Scientist: A lone histidine sits among the strands of the site on our target, a bacterial DUF2283 domain-containing protein. The binder is a nanobody, numbered sequentially along its chain.

The target sequence is MMKVRYNREADIATLELNSKKIDHAQEAQNIIIHFSKDDEPVLLEILNASEFLTGITKATIRSTKEKAVKL

The starting nanobody is QVQLQESGGGLVQPGGSLRLSCAASGLTFDDYNFGWFRQAPGKEREFVAMILWVNDETDYADSVKGRFTISRDNGKNTVYLQMDSLKPEDTAVYYCAASATIAGGGKRPSDYASWGQGTQVTVSS

The predicted pose of the binder on its target:
Amino acid sequence: MMKVRYNREADIATLELNSKKIDHAQEAQNIIIHFSKDDEPVLLEILNASEFLTGITKATIRSTKEKAVKL
Amino acid sequence: QVQLQESGGGLVQPGGSLRLSCAASGLTFDDYNFGWFRQAPGKEREFVAMILWVNDETDYADSVKGRFTISRDNGKNTVYLQMDSLKPEDTAVYYCAASATIAGGGKRPSDYASWGQGTQVTVSS
Repeated sequence: MMKVRYNREADIATLELNSKKIDHAQEAQNIIIHFSKDDEPVLLEILNASEFLTGITKATIRSTKEKAVKL
Repeated sequence: QVQLQESGGGLVQPGGSLRLSCAASGLTFDDYNFGWFRQAPGKEREFVAMILWVNDETDYADSVKGRFTISRDNGKNTVYLQMDSLKPEDTAVYYCAASATIAGGGKRPSDYASWGQGTQVTVSS
């Protein structure tokens, strides 16, 4: 069961992947992955989510010259 | 602006109970994590309990497990700390804290962006 939330005040998007108890996390740039004690992903936090999602949206809009969209 | 106000502190005899409240404003309460910390004179602020917005998941310092219960009432924008079986070593100023993320795990003061001014709890024999 997957849930998506957005905290507008902090500009954080979250993706709840399951309901297991959170034990530890790893961070890569603006993305934090929270894991259960048995190392299953439980929750994804995306910081500065508005900039991240804007970049994805621009990338999904095709042009006559396909290029990477800078975030 | 996020504001946190603690209340419910006081003087109690060993074995007694107190319930602390933390009223939160200036935030969308349901989207925040909350923690209780305490600081005794001459000591560093230490973790007591936390409650995550994710499924209201809770965790406690070993020294308070089984005696303290953190909870939240989303309808009143208030976090509670029920403290039972109080001991003299529980004497401290208790602080409420709030954070939108749990990136640091929620057990260190640096994991929280917003703080209340604290409420004194004194357990004296």

Colleague: The structures and binding effects here all come from prediction rather than measurement. Each variant is compared with the parent, meaning the best design so far.

Scientist: True or false: W53E, in the binder's CDR2, changes binding very little.

Colleague: False; predicted binding deteriorates. The tryptophan rests against target R5 and T14, while the glutamate variant cannot be placed reliably. Losing the broad ring probably costs more than a negative charge near R5 can repay.

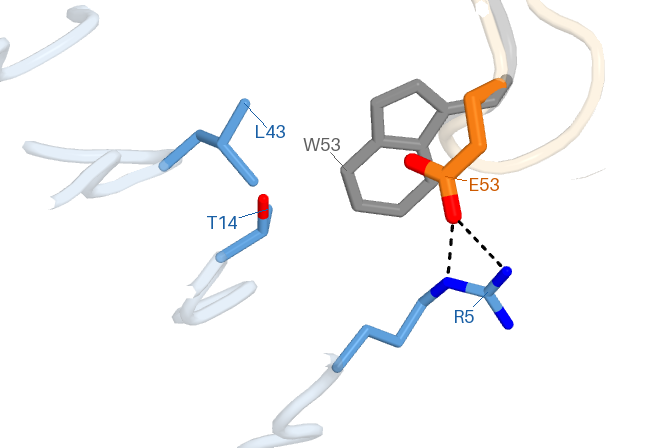
W53E beside target R5, T14 and L43, with the old side chain gray, the new one orange and target residues blue. Each close-up shows one of several predicted models, with close polar atoms joined by dashes; the discussion ignores those that don't recur across predictions.

Scientist: Could you tell me whether Y32Q, in CDR1, improves affinity?

Colleague: No, predicted affinity drops. The tyrosine hydrogen-bonds to target E9. Glutamine can donate hydrogen bonds too, but may lack the ring's reach and rigidity. No dependable bound structure emerges to check that.

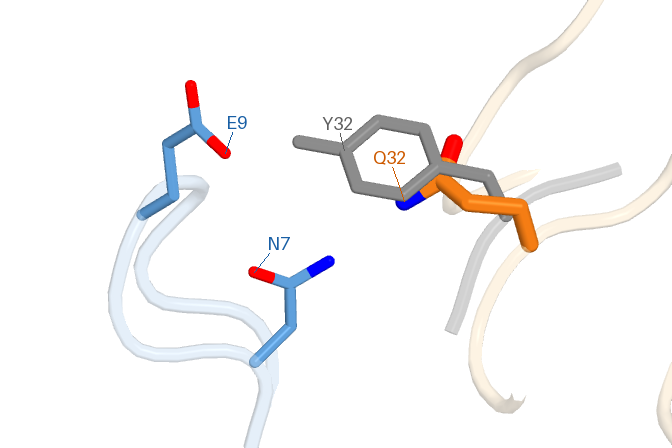
Y32Q with target N7 and E9.

Scientist: Does the I102Q variant, in CDR3, still hold onto the target as well as before?

Colleague: Yes, just as well in the prediction, so the parent stays. Both side chains lie against target H34, and the variant adds a backbone hydrogen bond to target E45. A purely hydrophobic side chain seems unnecessary here.

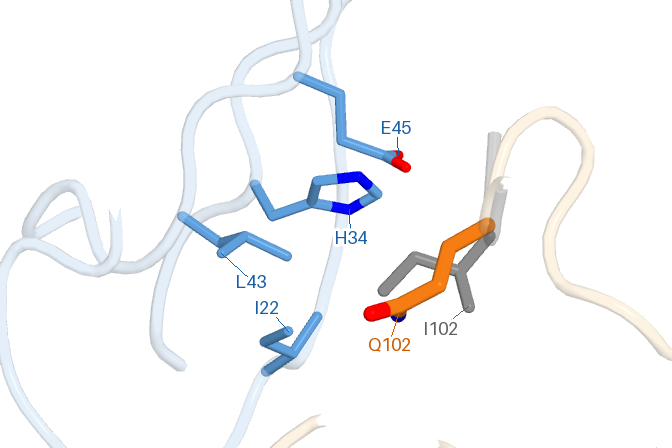
I102Q with target I22, H34, L43 and E45.

Scientist: True or false: L52T, in CDR2, makes little difference.

Colleague: False; modelled binding weakens. The leucine only grazes target I22, yet with threonine the binding arrangement becomes uncertain. So faint a contact doesn't explain the loss; perhaps leucine supports its own loop.

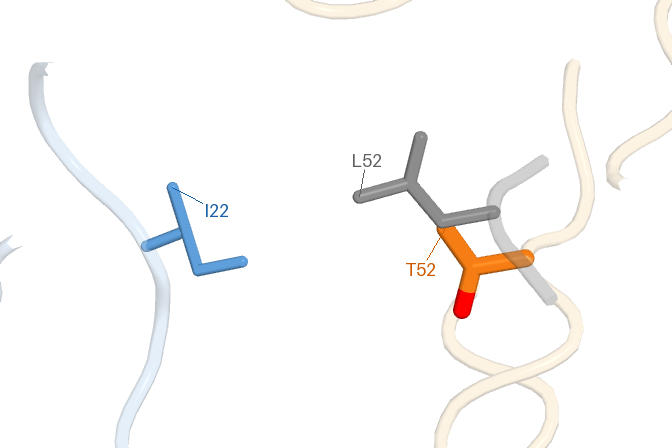
L52T with target I22.

Scientist: Can you tell me whether E57Q, in CDR2, improves affinity?

Colleague: Yes, predicted affinity improves, and this becomes the parent. Like the glutamate, glutamine lies against target K21 and hydrogen-bonds to the backbone of target I22, but it also packs against I22. Binder D30 loses its backbone hydrogen bond to target R5. A neutral amide may be easier than a charge to bury beside isoleucine.

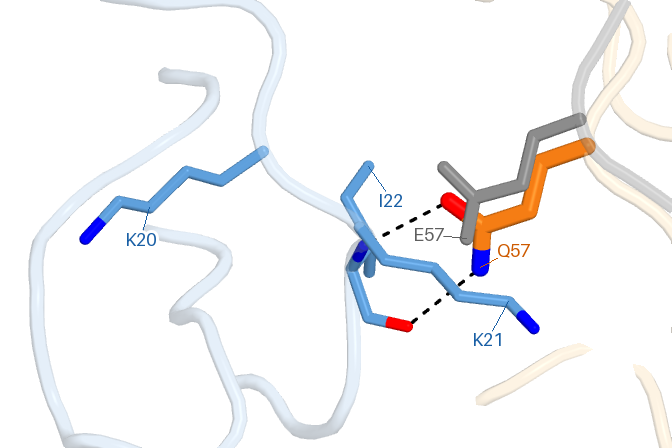
E57Q with target K20, K21 and I22.

Scientist: Does the A103R variant, in CDR3, hold on as well as this new parent?

Colleague: Yes, about equally well by prediction, so the swap isn't kept. Arginine preserves alanine's contact with target I32 and adds a salt bridge to target E27. The cost of ordering and desolvating a long, charged side chain may offset that attraction.

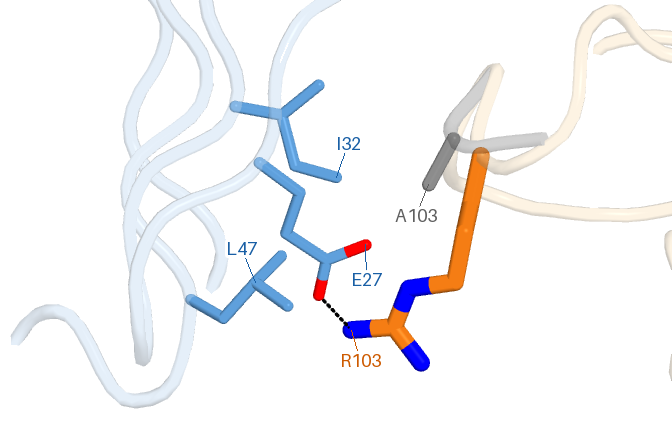
A103R with target E27, I32 and L47.

Scientist: True or false: T101Y, in CDR3, changes binding very little.

Colleague: False; computed binding deteriorates. Threonine touches target I12 and hydrogen-bonds to target E45. Tyrosine spreads over target I12, I32 and L47 but gives up that bond. Binder I102 gains a backbone hydrogen bond to target H34, while binder A103 loses its packing against I32. A small hydroxyl side chain serving E45 seems worth more than extra hydrophobic coverage.

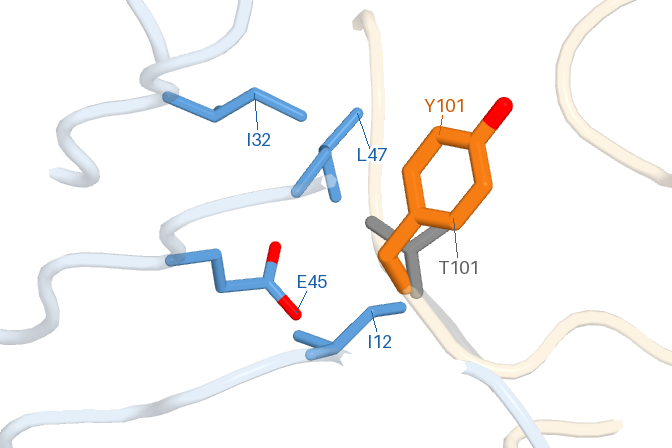
T101Y with target I12, I32, E45 and L47.

Scientist: Would W53N improve affinity?

Colleague: No, affinity is predicted to fall. In this parent, tryptophan covers target R5, T14, E16 and L43, whereas asparagine makes no lasting contact. Binder D31 settles against target N7, and binder V54 against E16 and L43, without making up the loss. Together with W53E, this suggests these strands need a large, flat partner.

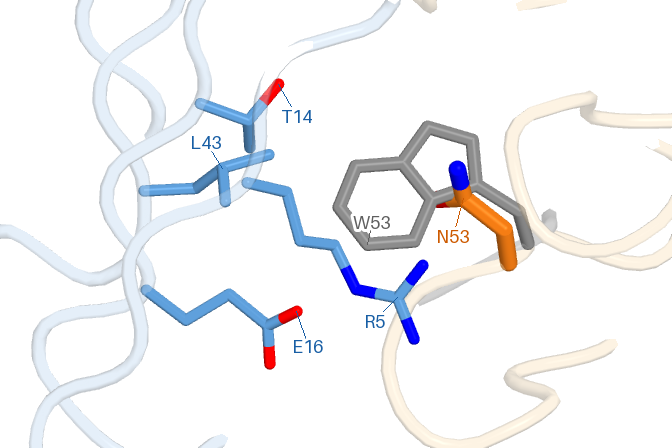
W53N with target R5, T14, E16 and L43.

Scientist: Does the T101S variant still hold on as well?

Colleague: Yes, just as well in the model, and the parent stays. Serine loses threonine's contact with target I12 but keeps the hydrogen bond to target E45. Set beside T101Y, that points to the bond as the more important interaction.

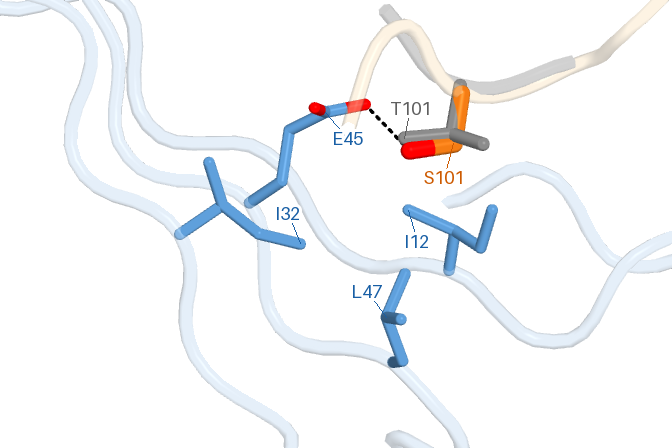
T101S with target I12, I32, E45 and L47.

Scientist: True or false: A100V, in CDR3, hardly changes binding.

Colleague: False; predicted binding worsens. Alanine brushes target N7, A10, I12 and E45, and the valine variant has no trustworthy placement. The space may be too tight for much more than a methyl group.

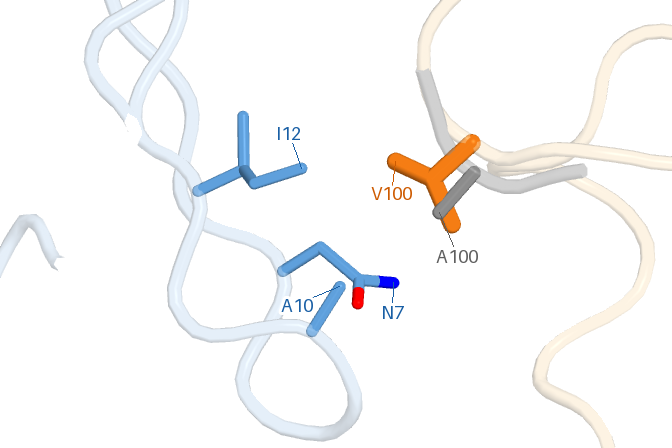
A100V with target N7, A10 and I12.

Scientist: Could you say whether T58W, in CDR2, improves affinity?

Colleague: No, computed affinity drops. Threonine and tryptophan both merely skim target K21, so the contacts leave this unexplained.

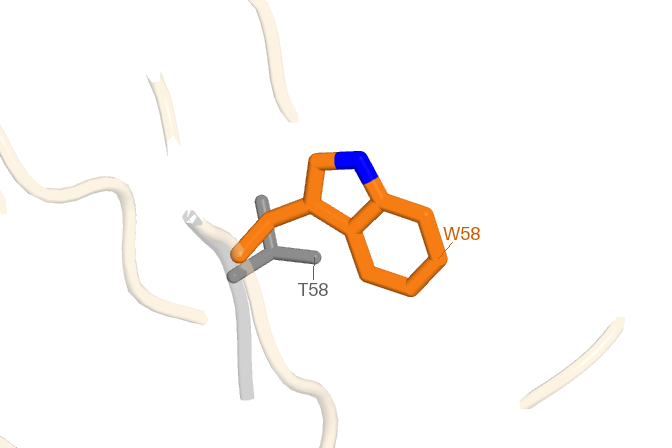
Close-up of T58W.

Scientist: Does the G106L variant, in CDR3, hold on as well as before?

Colleague: Yes, and far better according to the prediction, so it becomes the parent. Neither glycine nor leucine touches the target consistently. Elsewhere, binder D30 regains its backbone hydrogen bond to target R5, binder I102 comes against target E45, and binder A103 eases away from target I32. Replacing a flexible glycine might favor a useful loop shape, though the contacts don't establish that.

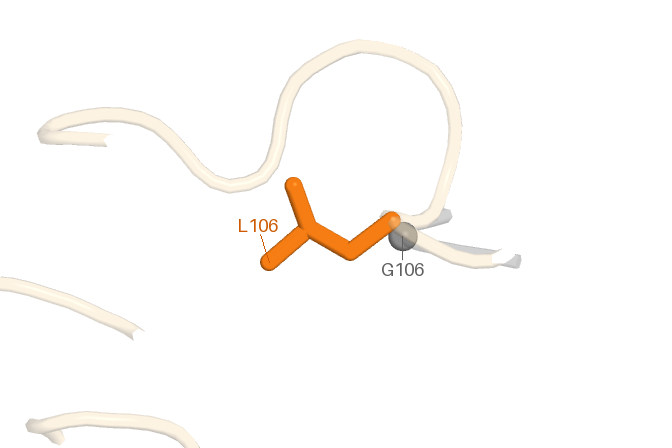
Close-up of G106L.

Scientist: True or false: D31Y, in CDR1, changes binding very little.

Colleague: True, as predicted binding goes, and the parent stays. Aspartate forms a salt bridge with target R5 and touches target N7; tyrosine lies against both. Ring packing plausibly makes up for the lost charge pair.

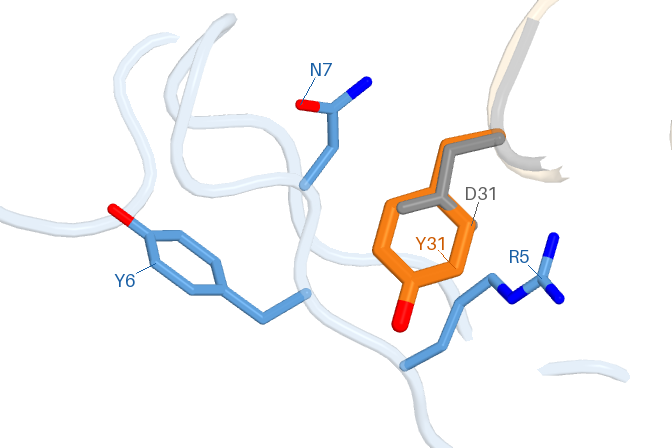
D31Y with target R5, Y6 and N7.

Scientist: Does the neighboring swap, D30N, improve affinity?

Colleague: No, expected affinity is steady, so the aspartate remains. Its backbone hydrogen bond to target R5 fades to a light touch with asparagine, suggesting that this bond contributes little by itself.

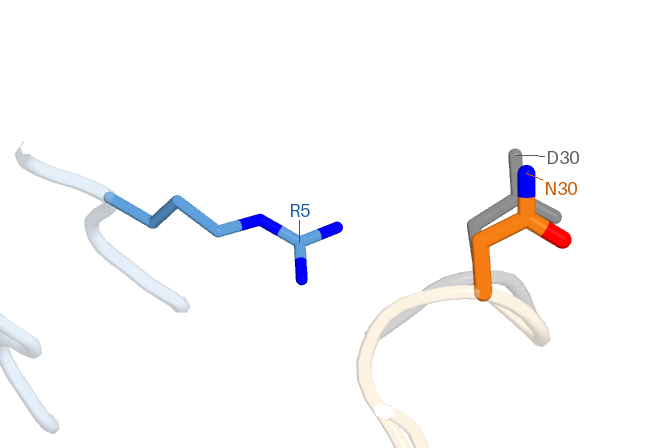
D30N with target R5.

Scientist: Does the A100L variant still hold onto the target as well?

Colleague: No, it is predicted to hold on far less well. Where alanine only brushes the surface, leucine presses against target N7 and A10. Binder D31 gains a hydrogen bond to N7, but binder T28 loses its hydrogen bonding to target E9. As with valine, bulk is the likely problem, here apparently displacing part of CDR1.

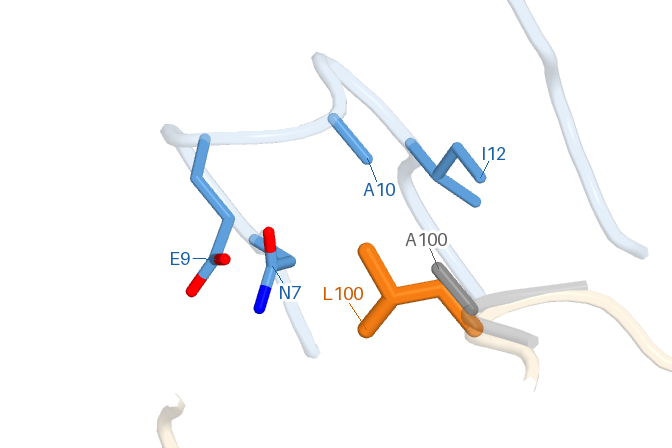
A100L with target N7, E9, A10 and I12.

Scientist: True or false: Y32K leaves binding much the same.

Colleague: False; modelled binding deteriorates sharply. Lysine replaces tyrosine's hydrogen bond to target E9 with a salt bridge, but the backbone hydrogen bonds from binder T28 to E9 and binder D30 to target R5 disappear. The ring may position CDR1 in a way that a matching charge cannot.

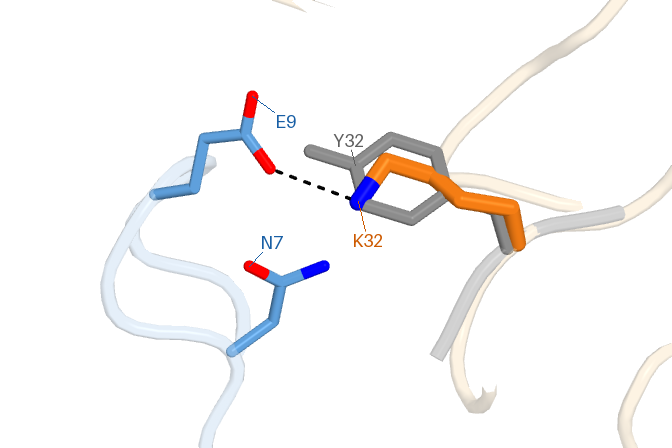
Y32K with target N7 and E9.

Scientist: Can you tell me whether Y32D improves affinity?

Colleague: No, predicted affinity drops. Unlike tyrosine, aspartate finds no stable partner, and hydrogen bonding is lost from binder T28 to target E9 and binder D30 to target R5. Repulsion from E9 may contribute, but neutral, positive and negative replacements all fare worse, which points to the missing tyrosine itself.

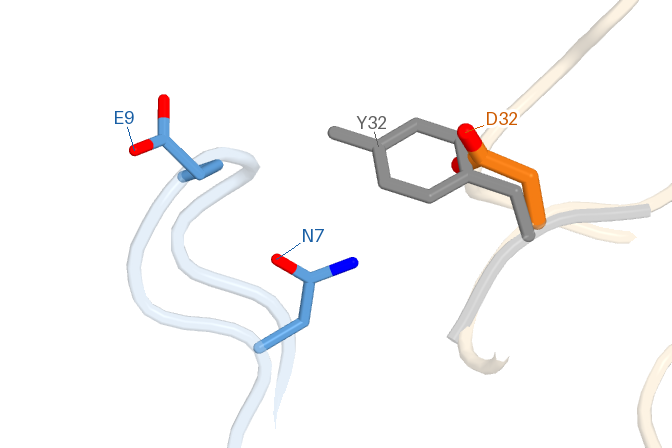
Y32D with target N7 and E9.

Scientist: On the current parent, E57Q+G106L, does the A103R variant hold on as well?

Colleague: Yes, and even better by prediction, so it is carried forward. Alanine now only grazes target I32 and E45. Arginine stretches along target E27, I32 and L47 and forms a salt bridge with E27. This parent differs from the earlier one only by G106L, which may position the loop so that arginine's hydrocarbon stem and charged tip both pay off.

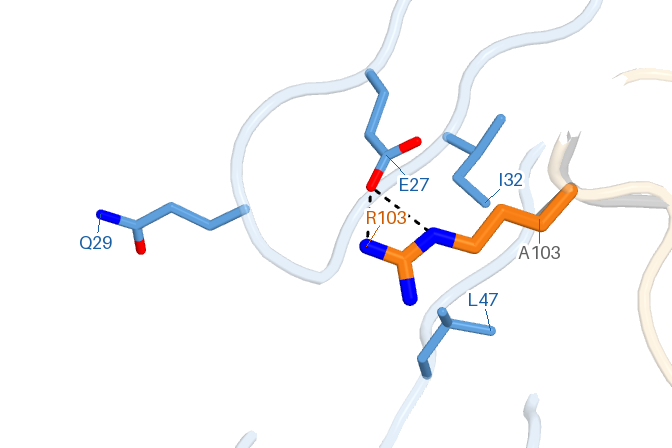
A103R with target E27, Q29, I32 and L47.

Scientist: True or false: I102L changes binding very little.

Colleague: True; computed binding is similar, and isoleucine stays. Leucine keeps the packing against target H34 and E45 and the backbone hydrogen bond to E45, and also reaches target L43. As with glutamine, a side chain of similar size seems enough.

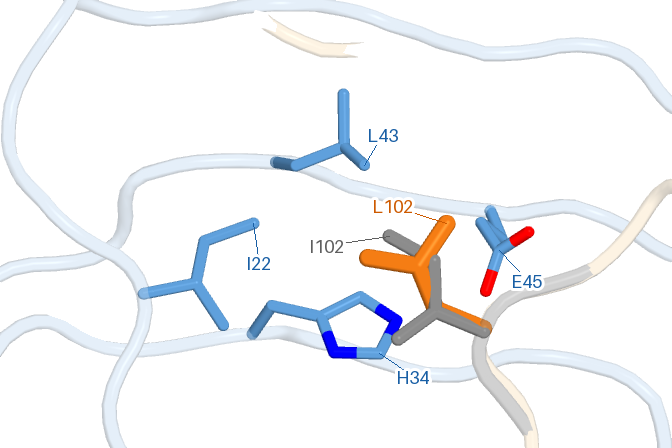
I102L with target I22, H34, L43 and E45.

Scientist: Which design comes out best overall?

Colleague: E57Q+G106L+A103R, which is predicted to bind far better than the start, with a confidently modelled interface.

Its sequence is QVQLQESGGGLVQPGGSLRLSCAASGLTFDDYNFGWFRQAPGKEREFVAMILWVNDQTDYADSVKGRFTISRDNGKNTVYLQMDSLKPEDTAVYYCAASATIRGGLKRPSDYASWGQGTQVTVSS

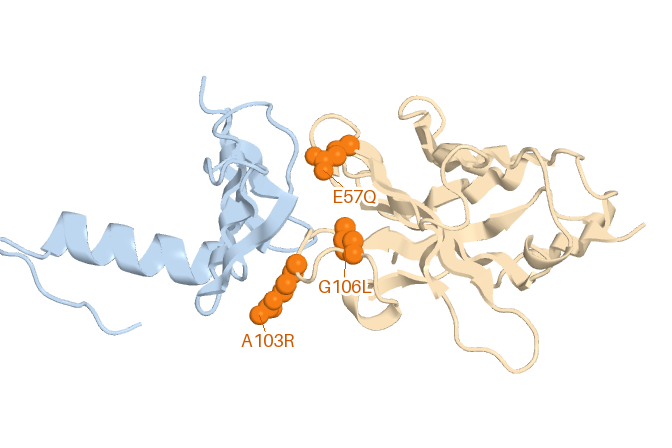
The final complex, with the target pale blue, the binder pale orange and side chains that differ from the start as orange spheres.

Scientist: So what does this target want from a binder?

Colleague: The predictions favor keeping the binder's aromatic anchors: W53 across target R5, T14 and L43, and Y32, which joins binder T28 in hydrogen-bonding to target E9. They favor a neutral amide at binder position 57 against target K21 and I22, a small hydroxyl side chain at binder 101 for target E45, and a medium-sized side chain at binder 102 against target H34. Leucine at binder 106 helps greatly, apparently indirectly, and with it in place arginine is preferred at binder 103, reaching target E27, I32 and L47.

The binder tolerates D30N and D31Y without predicted gain. The predictions argue against enlarging its A100, putting large rings at 58 or 101, swapping L52 for threonine, or trading either aromatic anchor for a smaller polar or charged residue, even one that offers a salt bridge.